# Fitting an antibody to a bacterial DUF1844 protein

The target is a bacterial protein containing DUF1844, a domain of unknown function. The site is a mostly helical surface where nonpolar patches sit among charged side chains. The binder is an antibody Fv, numbered sequentially along each chain.

Target sequence: MNRPLDLRDLVALLVTQALVALGELPDPRSNQQQMDLDAARLAIDLLDVLEQRTRAARSDEEERILLGSLAELRLAYVRVRDAASSAPQPSEGMRG

Starting antibody: VH: EVQLVESGGGLVQPGGSLRLSCAASGYEIYYFFTHWVRQAPGKGLEWVARVYGASGYKSYNQKFKGRFTLSVDNSKNTAYLQMNSLRAEDTAVYYCARQYFDWWGQGTLVTVSS VL: DIQMTQSPSSLSASVGDRVTITCRSSQSVLDEYGKNLLHWYQQKPGKAPKLLIYTASTLESGVPSRFSGSGSGTDFTLTISSLQPEDFATYFCSQSYSRVPTFGQGTKVEIK

A model of the two together, with the target as the first chain:
């Protein structure tokens, strides 16, 4: 029997989109990894909106998924942002 | 109802390998980050690695990268930590934990000794 | 790493007493979204840790209302308003603000 999609699936989609935008996963359309910090921030901000708007009507599991996913992504965002600001020039031929 | 059970710890000689398992029940690890965290005797907790079930995304503490490999099998609701080239400094209790450490396993002891 | 210091290390109290445990972090654990990434756990002998309070002051579902958390930045408090026999345990704080979570040394609460 098909299970209808629920809040957990929406969170998984946004988490994956944030990870793609952070360059931590390949973009499924291009199969390339590119960092887009603005897109990553947007996905994280959408999850934050979702967390705020669901506080009154969510299960304990949904709460754990939302809070935990936001915390993980915020930490990853800071790491990627900080690494990008200190990365070597791409023309060196070395990966930093 | 939510439970994490680690297994696979034991005594191993330096240079050896162990595979730890973290079997989850009462929820689907697909939707969660799952962490491995260790605590050496007399030391604080040390984050090892994490995996996201839905995408297979993994990240490692750089200290262990290349020696430790994390994986997830969503069909068995289980995460794995493969530890290779073990050293005496890797002696610790190894915990798995659900994201934000709201649920912890009991821990499994890994002892690396001649 | 962020050091977490708890006070006291242990205490004895009677059923019905108000119990206060403090946790101080060596640097602020307040994130850019206004969340204090400081959490409180209860651990009974032979059992897995149990989350009581997350983000400094939010009570975990199913945790009795006699437990409360307060504080911000570096100074945090766990309060048990009326100690019950089942509250005999070790309590510890943790932070998840930095890459490596760290934990307080724990406070053992003994019932007189």
């Amino acid at each position: 029997m098909n299970r209808p999609l629920d809040l957990r699936d929406l969170v998984a989609l946004l988490v994956t989109q944030a990870l793609v935008a952070l360059g931590e996963l390949p973009d499924p359309r291009s199969n390339q990894q590119q960092m887009d910090l603005d897109a990553a921030r947007l996905a994280i901000d959408l999850l934050d909106v979702l967390e705020q708007r669901t506080r009154a009507a969510r299960s304990d599991e949904e709460e754990r998924i939302l809070l935990g996913s936001l915390a993980e992504l915020r930490l990853a965002y800071v790491r990627v942002r900080d690494a990008a600001s200190s990365a070597p020039q791409p023309s060196e031929g070395m990966r930093g | 109802e939510v439970q994490l059970v680690e297994s696979g710890g034991g005594l191993v000689q330096p240079g050896g390998s162990l595979r730890l398992s973290c079997a989850a029940s009462g929820y689907e690890i697909y939707y969660f980050f799952t962490h491995w965290v260790r605590q050496a005797p007399g030391k604080g907790l040390e984050w090892v690695a994490r995996v996201y079930g839905a995408s297979g995304y993994k990240s490692y503490n750089q200290k262990f990268k290349g020696r430790f490999t994390l994986s997830v099998d969503n069909s068995k609701n289980t995460a794995y930590l493969q530890m290779n080239s073990l050293r005496a400094e890797d002696t610790a209790v190894y915990y798995c934990a659900r994201q934000y450490f709201d649920w912890w396993g009991q821990g499994t002891l890994v002892t690396v000794s001649s | 790493d962020i050091q977490m210091t708890q006070s006291p290390s242990s205490l004895s109290a009677s059923v019905g007493d108000r119990v206060t445990i403090t946790c101080r972090s060596s640097q602020s654990v307040l994130d850019e979204y206004g969340k204090n990434l400081l959490h409180w756990y209860q651990q009974k002998p032979g059992k897995a840790p149990k989350l009581l309070i997350y983000t400094a002051s939010t009570l975990e579902s199913g945790v009795p209302s006699r437990f409360s958390g307060s504080g911000s930045g570096t100074d945090f408090t766990l309060t048990i308003s009326s100690l019950q026999p089942e509250d005999f345990a070790t309590y510890f704080c943790s932070q998840s603000y930095s890459r490596v979570p760290t934990f307080g040394q724990g406070t053992k609460v003994e019932i007189k």

Every structure and outcome here comes from computer prediction, not from an experiment. Each variant is compared with the parent sequence, meaning the best design so far.

## The light-chain loops

What is the expected binding outcome of light-chain L37V, Y97L and S98R?

Prediction: Probably much improved binding, and this becomes the parent sequence. Light-chain S98 only grazes target L75, whereas arginine forms a salt bridge with target D82, despite lying near the positive R81. Light-chain position 37 makes no steady contact and 97 only slight ones, before and after. The charge pair may help, but no substitution is tested alone.

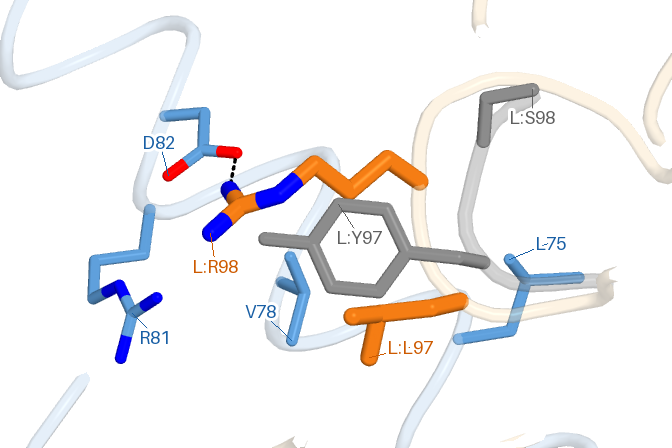
Light-chain S98R and Y97L near target L75, V78, R81 and D82, with the old binder overlaid on the new pose (old side chains gray, new orange, target blue). Only one of the repeated predictions is pictured each time, with dashes for its possible hydrogen bonds; some don't hold up in repeat predictions, and the text doesn't count them.

## Heavy-chain CDR-H1 and CDR-H2

After heavy-chain Y31S and S55R plus light-chain Y33K and P101T, how well does this antibody bind?

Prediction: Probably far less well, so the parent sequence stays. In the parent, heavy-chain Y31 hydrogen-bonds to target R3 and D9, light-chain Y33 lies against target R74, and light-chain P101 meets target L75. The variant has no reliable modelled placement, leaving the cause unclear.

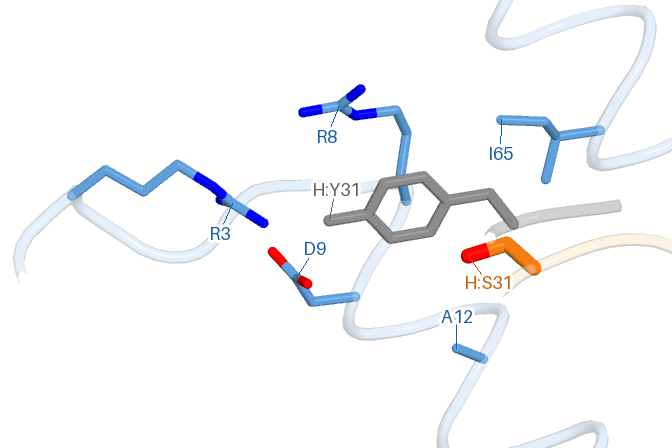
Heavy-chain Y31S near target R3, R8, D9 and I65, with the variant overlaid on the earlier pose.

Is the heavy-chain S55L variant a better, worse or equal binder compared with the parent sequence?

Prediction: Much worse, and it is dropped. This CDR-H2 serine brushes target T16, L19 and L25. Leucine might seem suited to such greasy neighbors, yet no convincing complex emerges. There may be too little room for a larger side chain.

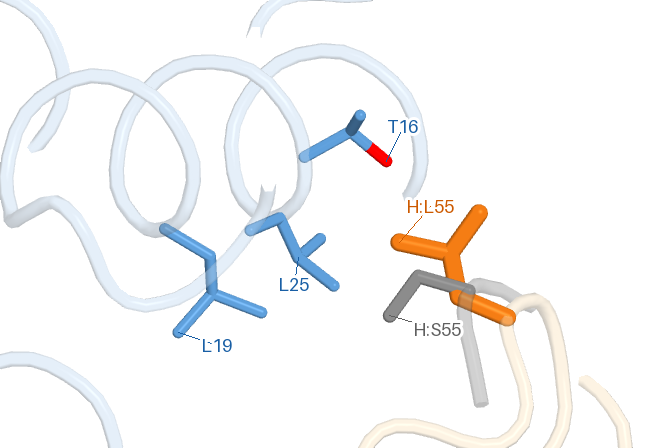
Heavy-chain S55L beside target T16, L19 and L25.

## CDR-H3 and the surrounding loops

What is the expected binding outcome of heavy-chain Y100R?

Prediction: Probably improved binding, and the substitution is carried forward. Tyrosine rests on target G68 and A71, and arginine also reaches L67. Its flexible stem may settle well against these small helix residues, though the contacts only partly explain the gain.

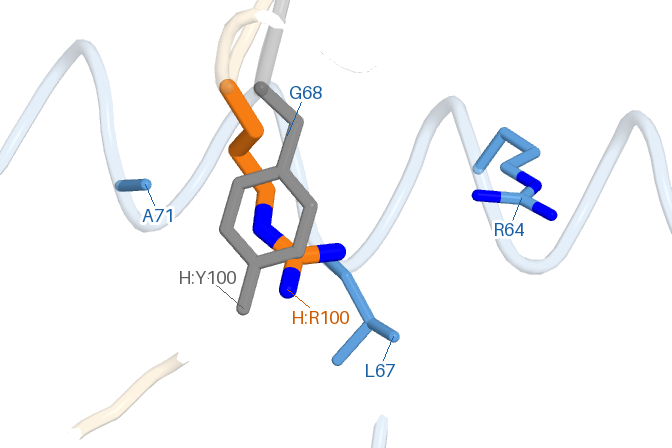
Heavy-chain Y100R beside target R64, L67, G68 and A71.

After heavy-chain E28D and R100W plus light-chain V37Y and L97F, how well does the antibody bind?

Prediction: Probably less well, so none is kept. The shorter heavy-chain D28 loses glutamate's salt bridges to target R3 and R8, and heavy-chain W100 loses contact with target G68. Light-chain Y37 gains a hydrogen bond to target R74, and light-chain F97 presses on target V78, but these additions apparently fail to compensate.

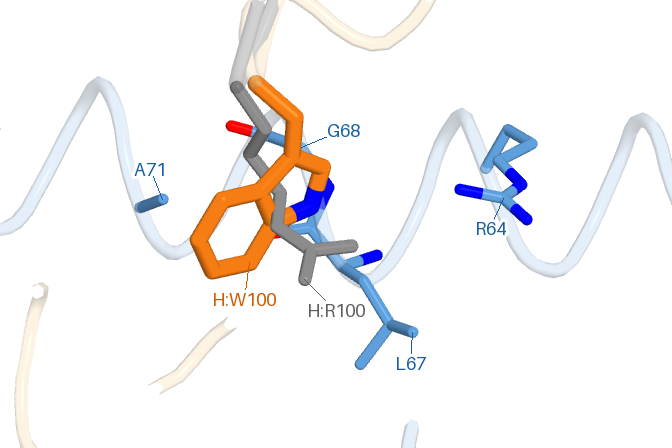
Heavy-chain R100W beside target R64, L67, G68 and A71.

Does the variant with heavy-chain Y31H and light-chain S96V and P101I bind better, worse or the same?

Prediction: Worse, leaving the parent sequence in place. Histidine hydrogen-bonds to target R3 but gives up tyrosine's contacts with D9, and heavy-chain E28 loses its bridge to target R8. Both light-chain positions meet target L75 much as before, so suspicion falls on the histidine, without proof.

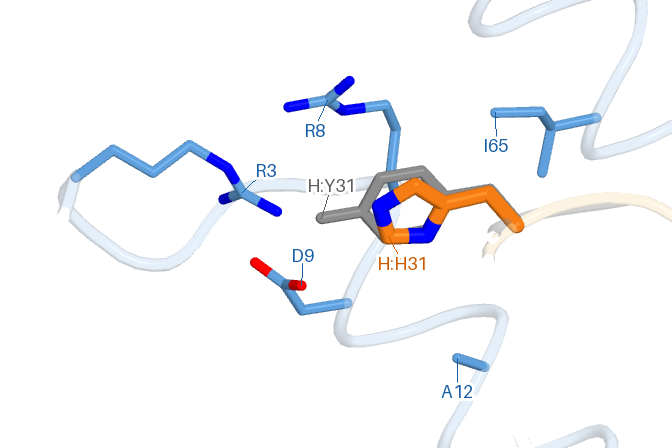
Heavy-chain Y31H near target R3, R8, D9 and I65.

What binding outcome is expected from heavy-chain E28W, Y31S, R50H and R100N?

Prediction: Probably greatly diminished binding, and the variant is discarded. Tryptophan cannot replace the salt bridges to target R3 and R8, and serine keeps only the contact with target I65. Histidine trades arginine's salt bridge with target E72 for a hydrogen bond, while asparagine merely skims the helix. These losses plausibly add up.

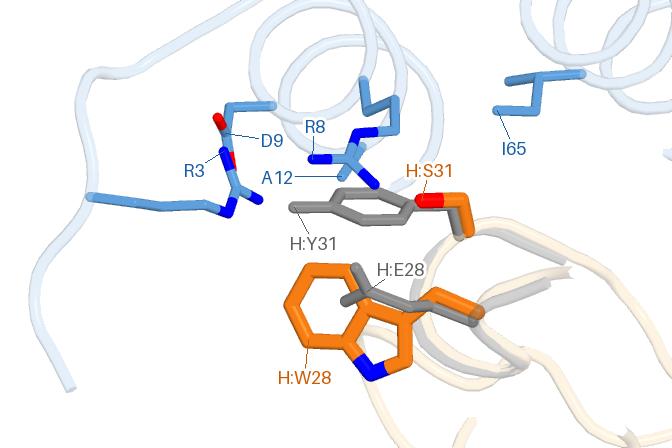
Heavy-chain Y31S and E28W near target R3, R8, D9 and I65.

After heavy-chain A54T and R100G plus light-chain S96G and L97M, how well does the antibody bind?

Prediction: Probably less well, so the parent sequence stands. Threonine sits more snugly on target A12 than alanine does, but heavy-chain G100 has no side chain to cover target L67, G68 and A71. Both light-chain positions remain marginal. The lost packing may contribute, though it is not isolated.

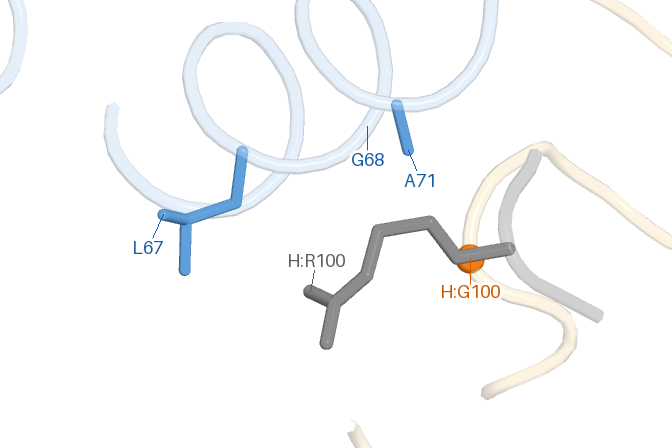
Heavy-chain R100G beside target L67, G68 and A71.

## CDR-L1 and CDR-H1

Is the light-chain D31K variant a better, worse or equal binder?

Prediction: Much worse, and it is not kept. Aspartate makes only glancing contact with target R74, and lysine makes no steady contact at all. Putting a positive charge near that arginine may cause repulsion, which suggests that even a lightly touching residue can matter.

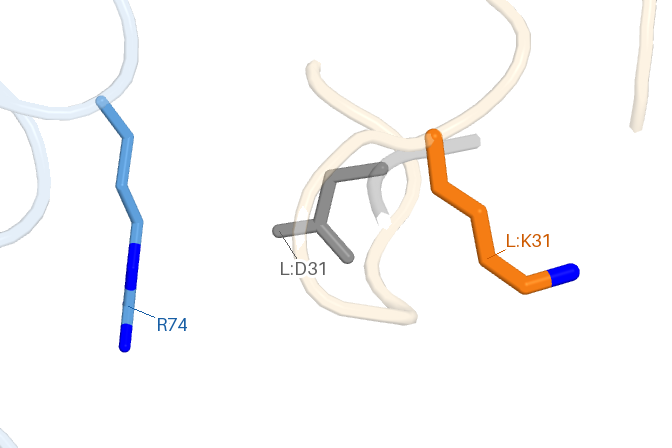
Light-chain D31K near target R74.

What is the expected binding outcome of heavy-chain E28F, Y31H and D102S with light-chain Y33I?

Prediction: Probably far weaker binding, so the parent sequence stays. No dependable pose is found. The substitutions remove two acids that pair with target arginines: heavy-chain E28 with R3 and R8, and heavy-chain D102 with R64. Two hydrogen-bonding tyrosines also go, so blame cannot be assigned.

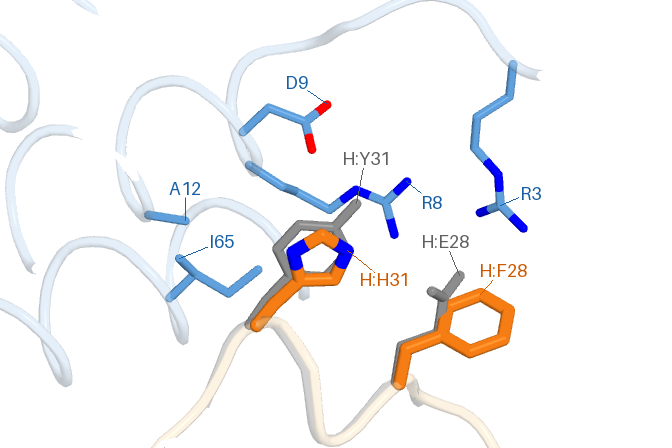
Heavy-chain Y31H and E28F near target R3, R8 and D9, with the variant overlaid on the earlier pose.

After heavy-chain Y31L alone, how well does the antibody bind?

Prediction: Probably less well, and tyrosine is retained. Leucine still lies against target R8 and I65 but cannot hydrogen-bond to D9. The heavy-chain E28 bridge to target R8 and the heavy-chain Y57 bond to target E24 also disappear. Nonpolar bulk alone seems insufficient here.

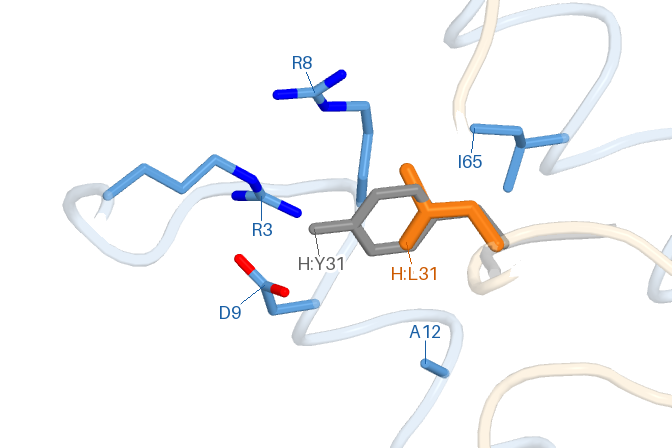
Heavy-chain Y31L near target R3, R8, D9 and I65.

## Heavy-chain aromatics and CDR-L3

Does the variant with heavy-chain F32W and R100D plus light-chain R98S and R99K bind better, worse or the same?

Prediction: Better, and it becomes the parent sequence. Tryptophan's larger ring adds target E61 to phenylalanine's contacts with R64 and I65. Heavy-chain D100 only grazes target R64 and G68, so close packing there is evidently not essential.

Light-chain position 98, serine again, gives up the bridge to target D82 but escapes the like charge of R81. Light-chain L97 and S98 now make backbone hydrogen bonds with target R79, and light-chain K99 rests against it. Any of the four substitutions could contribute.

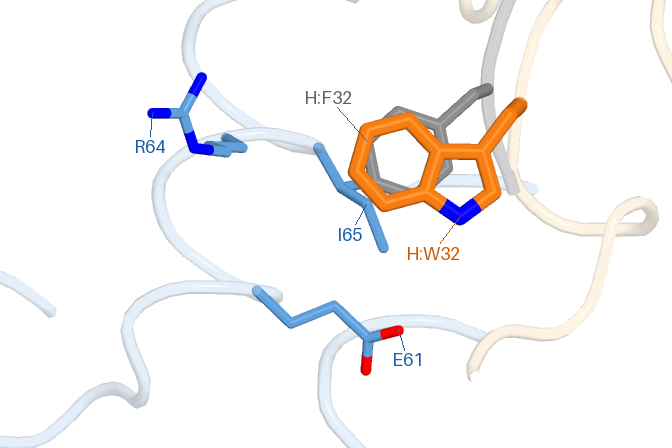
Heavy-chain F32W beside target E61, R64 and I65.

What binding outcome is expected from heavy-chain Y31Q, R50N and Y52W with light-chain S96D?

Prediction: Probably much diminished binding, and nothing is carried forward. In the parent, heavy-chain Y31 bonds to target R3 and D9, heavy-chain Y52 covers target V15, and light-chain S96 makes a backbone hydrogen bond with target R79. The variant cannot be placed with confidence, so contacts cannot explain the drop.

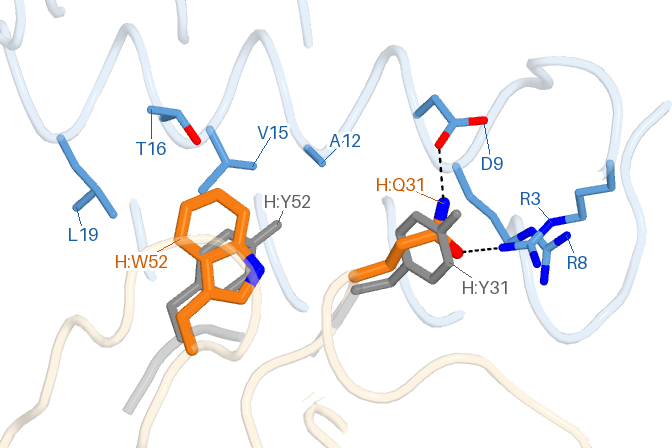
Heavy-chain Y31Q and Y52W near target R3, R8, D9, V15 and L19.

After heavy-chain Y27H, Y52G and D100N plus light-chain S98L, how well does the antibody bind?

Prediction: Probably far less well, so the parent sequence remains. Glycine leaves target V15 without its aromatic partner, and the antibody shifts. Light-chain L98 lands on target E72 and L73, while light-chain positions 97 to 99 lose their hold on target R79. The other two substitutions alter little direct contact, and what drives the shift is unresolved.

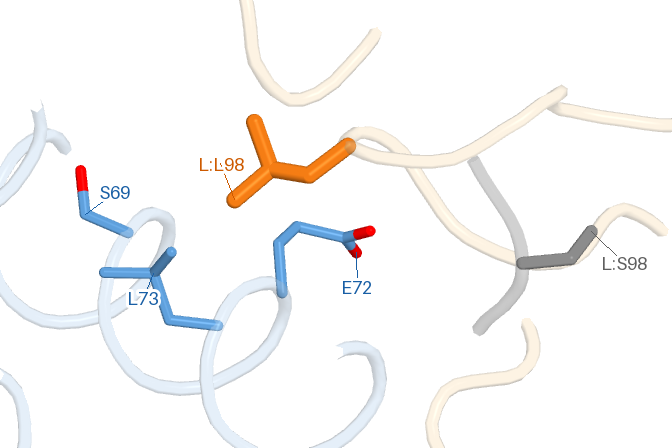
Light-chain S98L near target S69, E72 and L73, with the old binder overlaid on the new pose.

## CDR-L1 at target R74

Is the light-chain Y33L variant a better, worse or equal binder?

Prediction: About the same, so the parent sequence is kept. Both side chains lie against target R74, suggesting that nonpolar contact with the arginine's stem is enough.

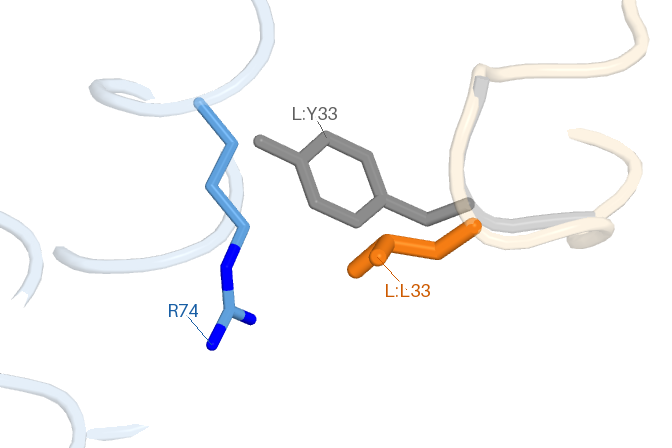
Light-chain Y33L beside target R74.

## What this target wants

The best design carries heavy-chain F32W and Y100D with light-chain L37V, Y97L and R99K. It has a confidently modelled interface and is predicted to bind far better than the starting antibody.

Final antibody: VH: EVQLVESGGGLVQPGGSLRLSCAASGYEIYYWFTHWVRQAPGKGLEWVARVYGASGYKSYNQKFKGRFTLSVDNSKNTAYLQMNSLRAEDTAVYYCARQDFDWWGQGTLVTVSS VL: DIQMTQSPSSLSASVGDRVTITCRSSQSVLDEYGKNVLHWYQQKPGKAPKLLIYTASTLESGVPSRFSGSGSGTDFTLTISSLQPEDFATYFCSQSLSKVPTFGQGTKVEIK

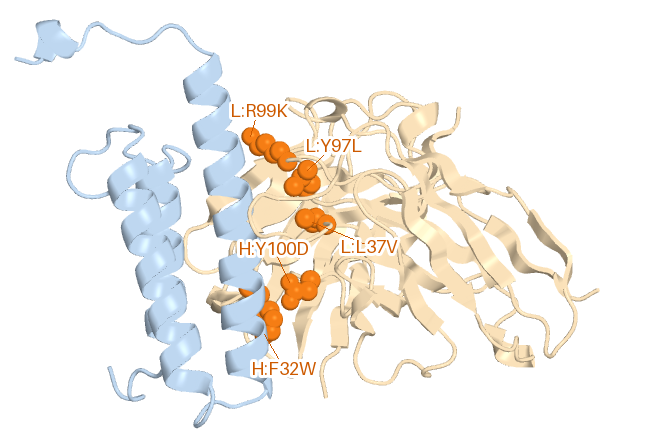
The final complex, with the target pale blue, the antibody pale orange and side chains that differ from the start as orange spheres.

The predictions favor acids facing the target's arginines: heavy-chain E28 at R8, heavy-chain D102 and light-chain E60 at R64, and light-chain E32 at R81. They also favor heavy-chain Y31, which combines packing with hydrogen bonds to target R3 and D9.

In the best model, heavy-chain aromatics cover much of the site: W32 on target E61, R64 and I65, Y52 on V15, and Y57 on L19, E24 and L25. Light-chain positions 96 to 98 hold target R79 through backbone hydrogen bonds. These features are not tested individually. Light-chain position 33 accepts tyrosine or leucine, and heavy-chain position 100 carries either charge in improved designs.

The clearest things to avoid, judging by single-substitution predictions, are leucine's bulk at heavy-chain position 55, lysine's positive charge at light-chain position 31, and a purely nonpolar replacement for heavy-chain Y31.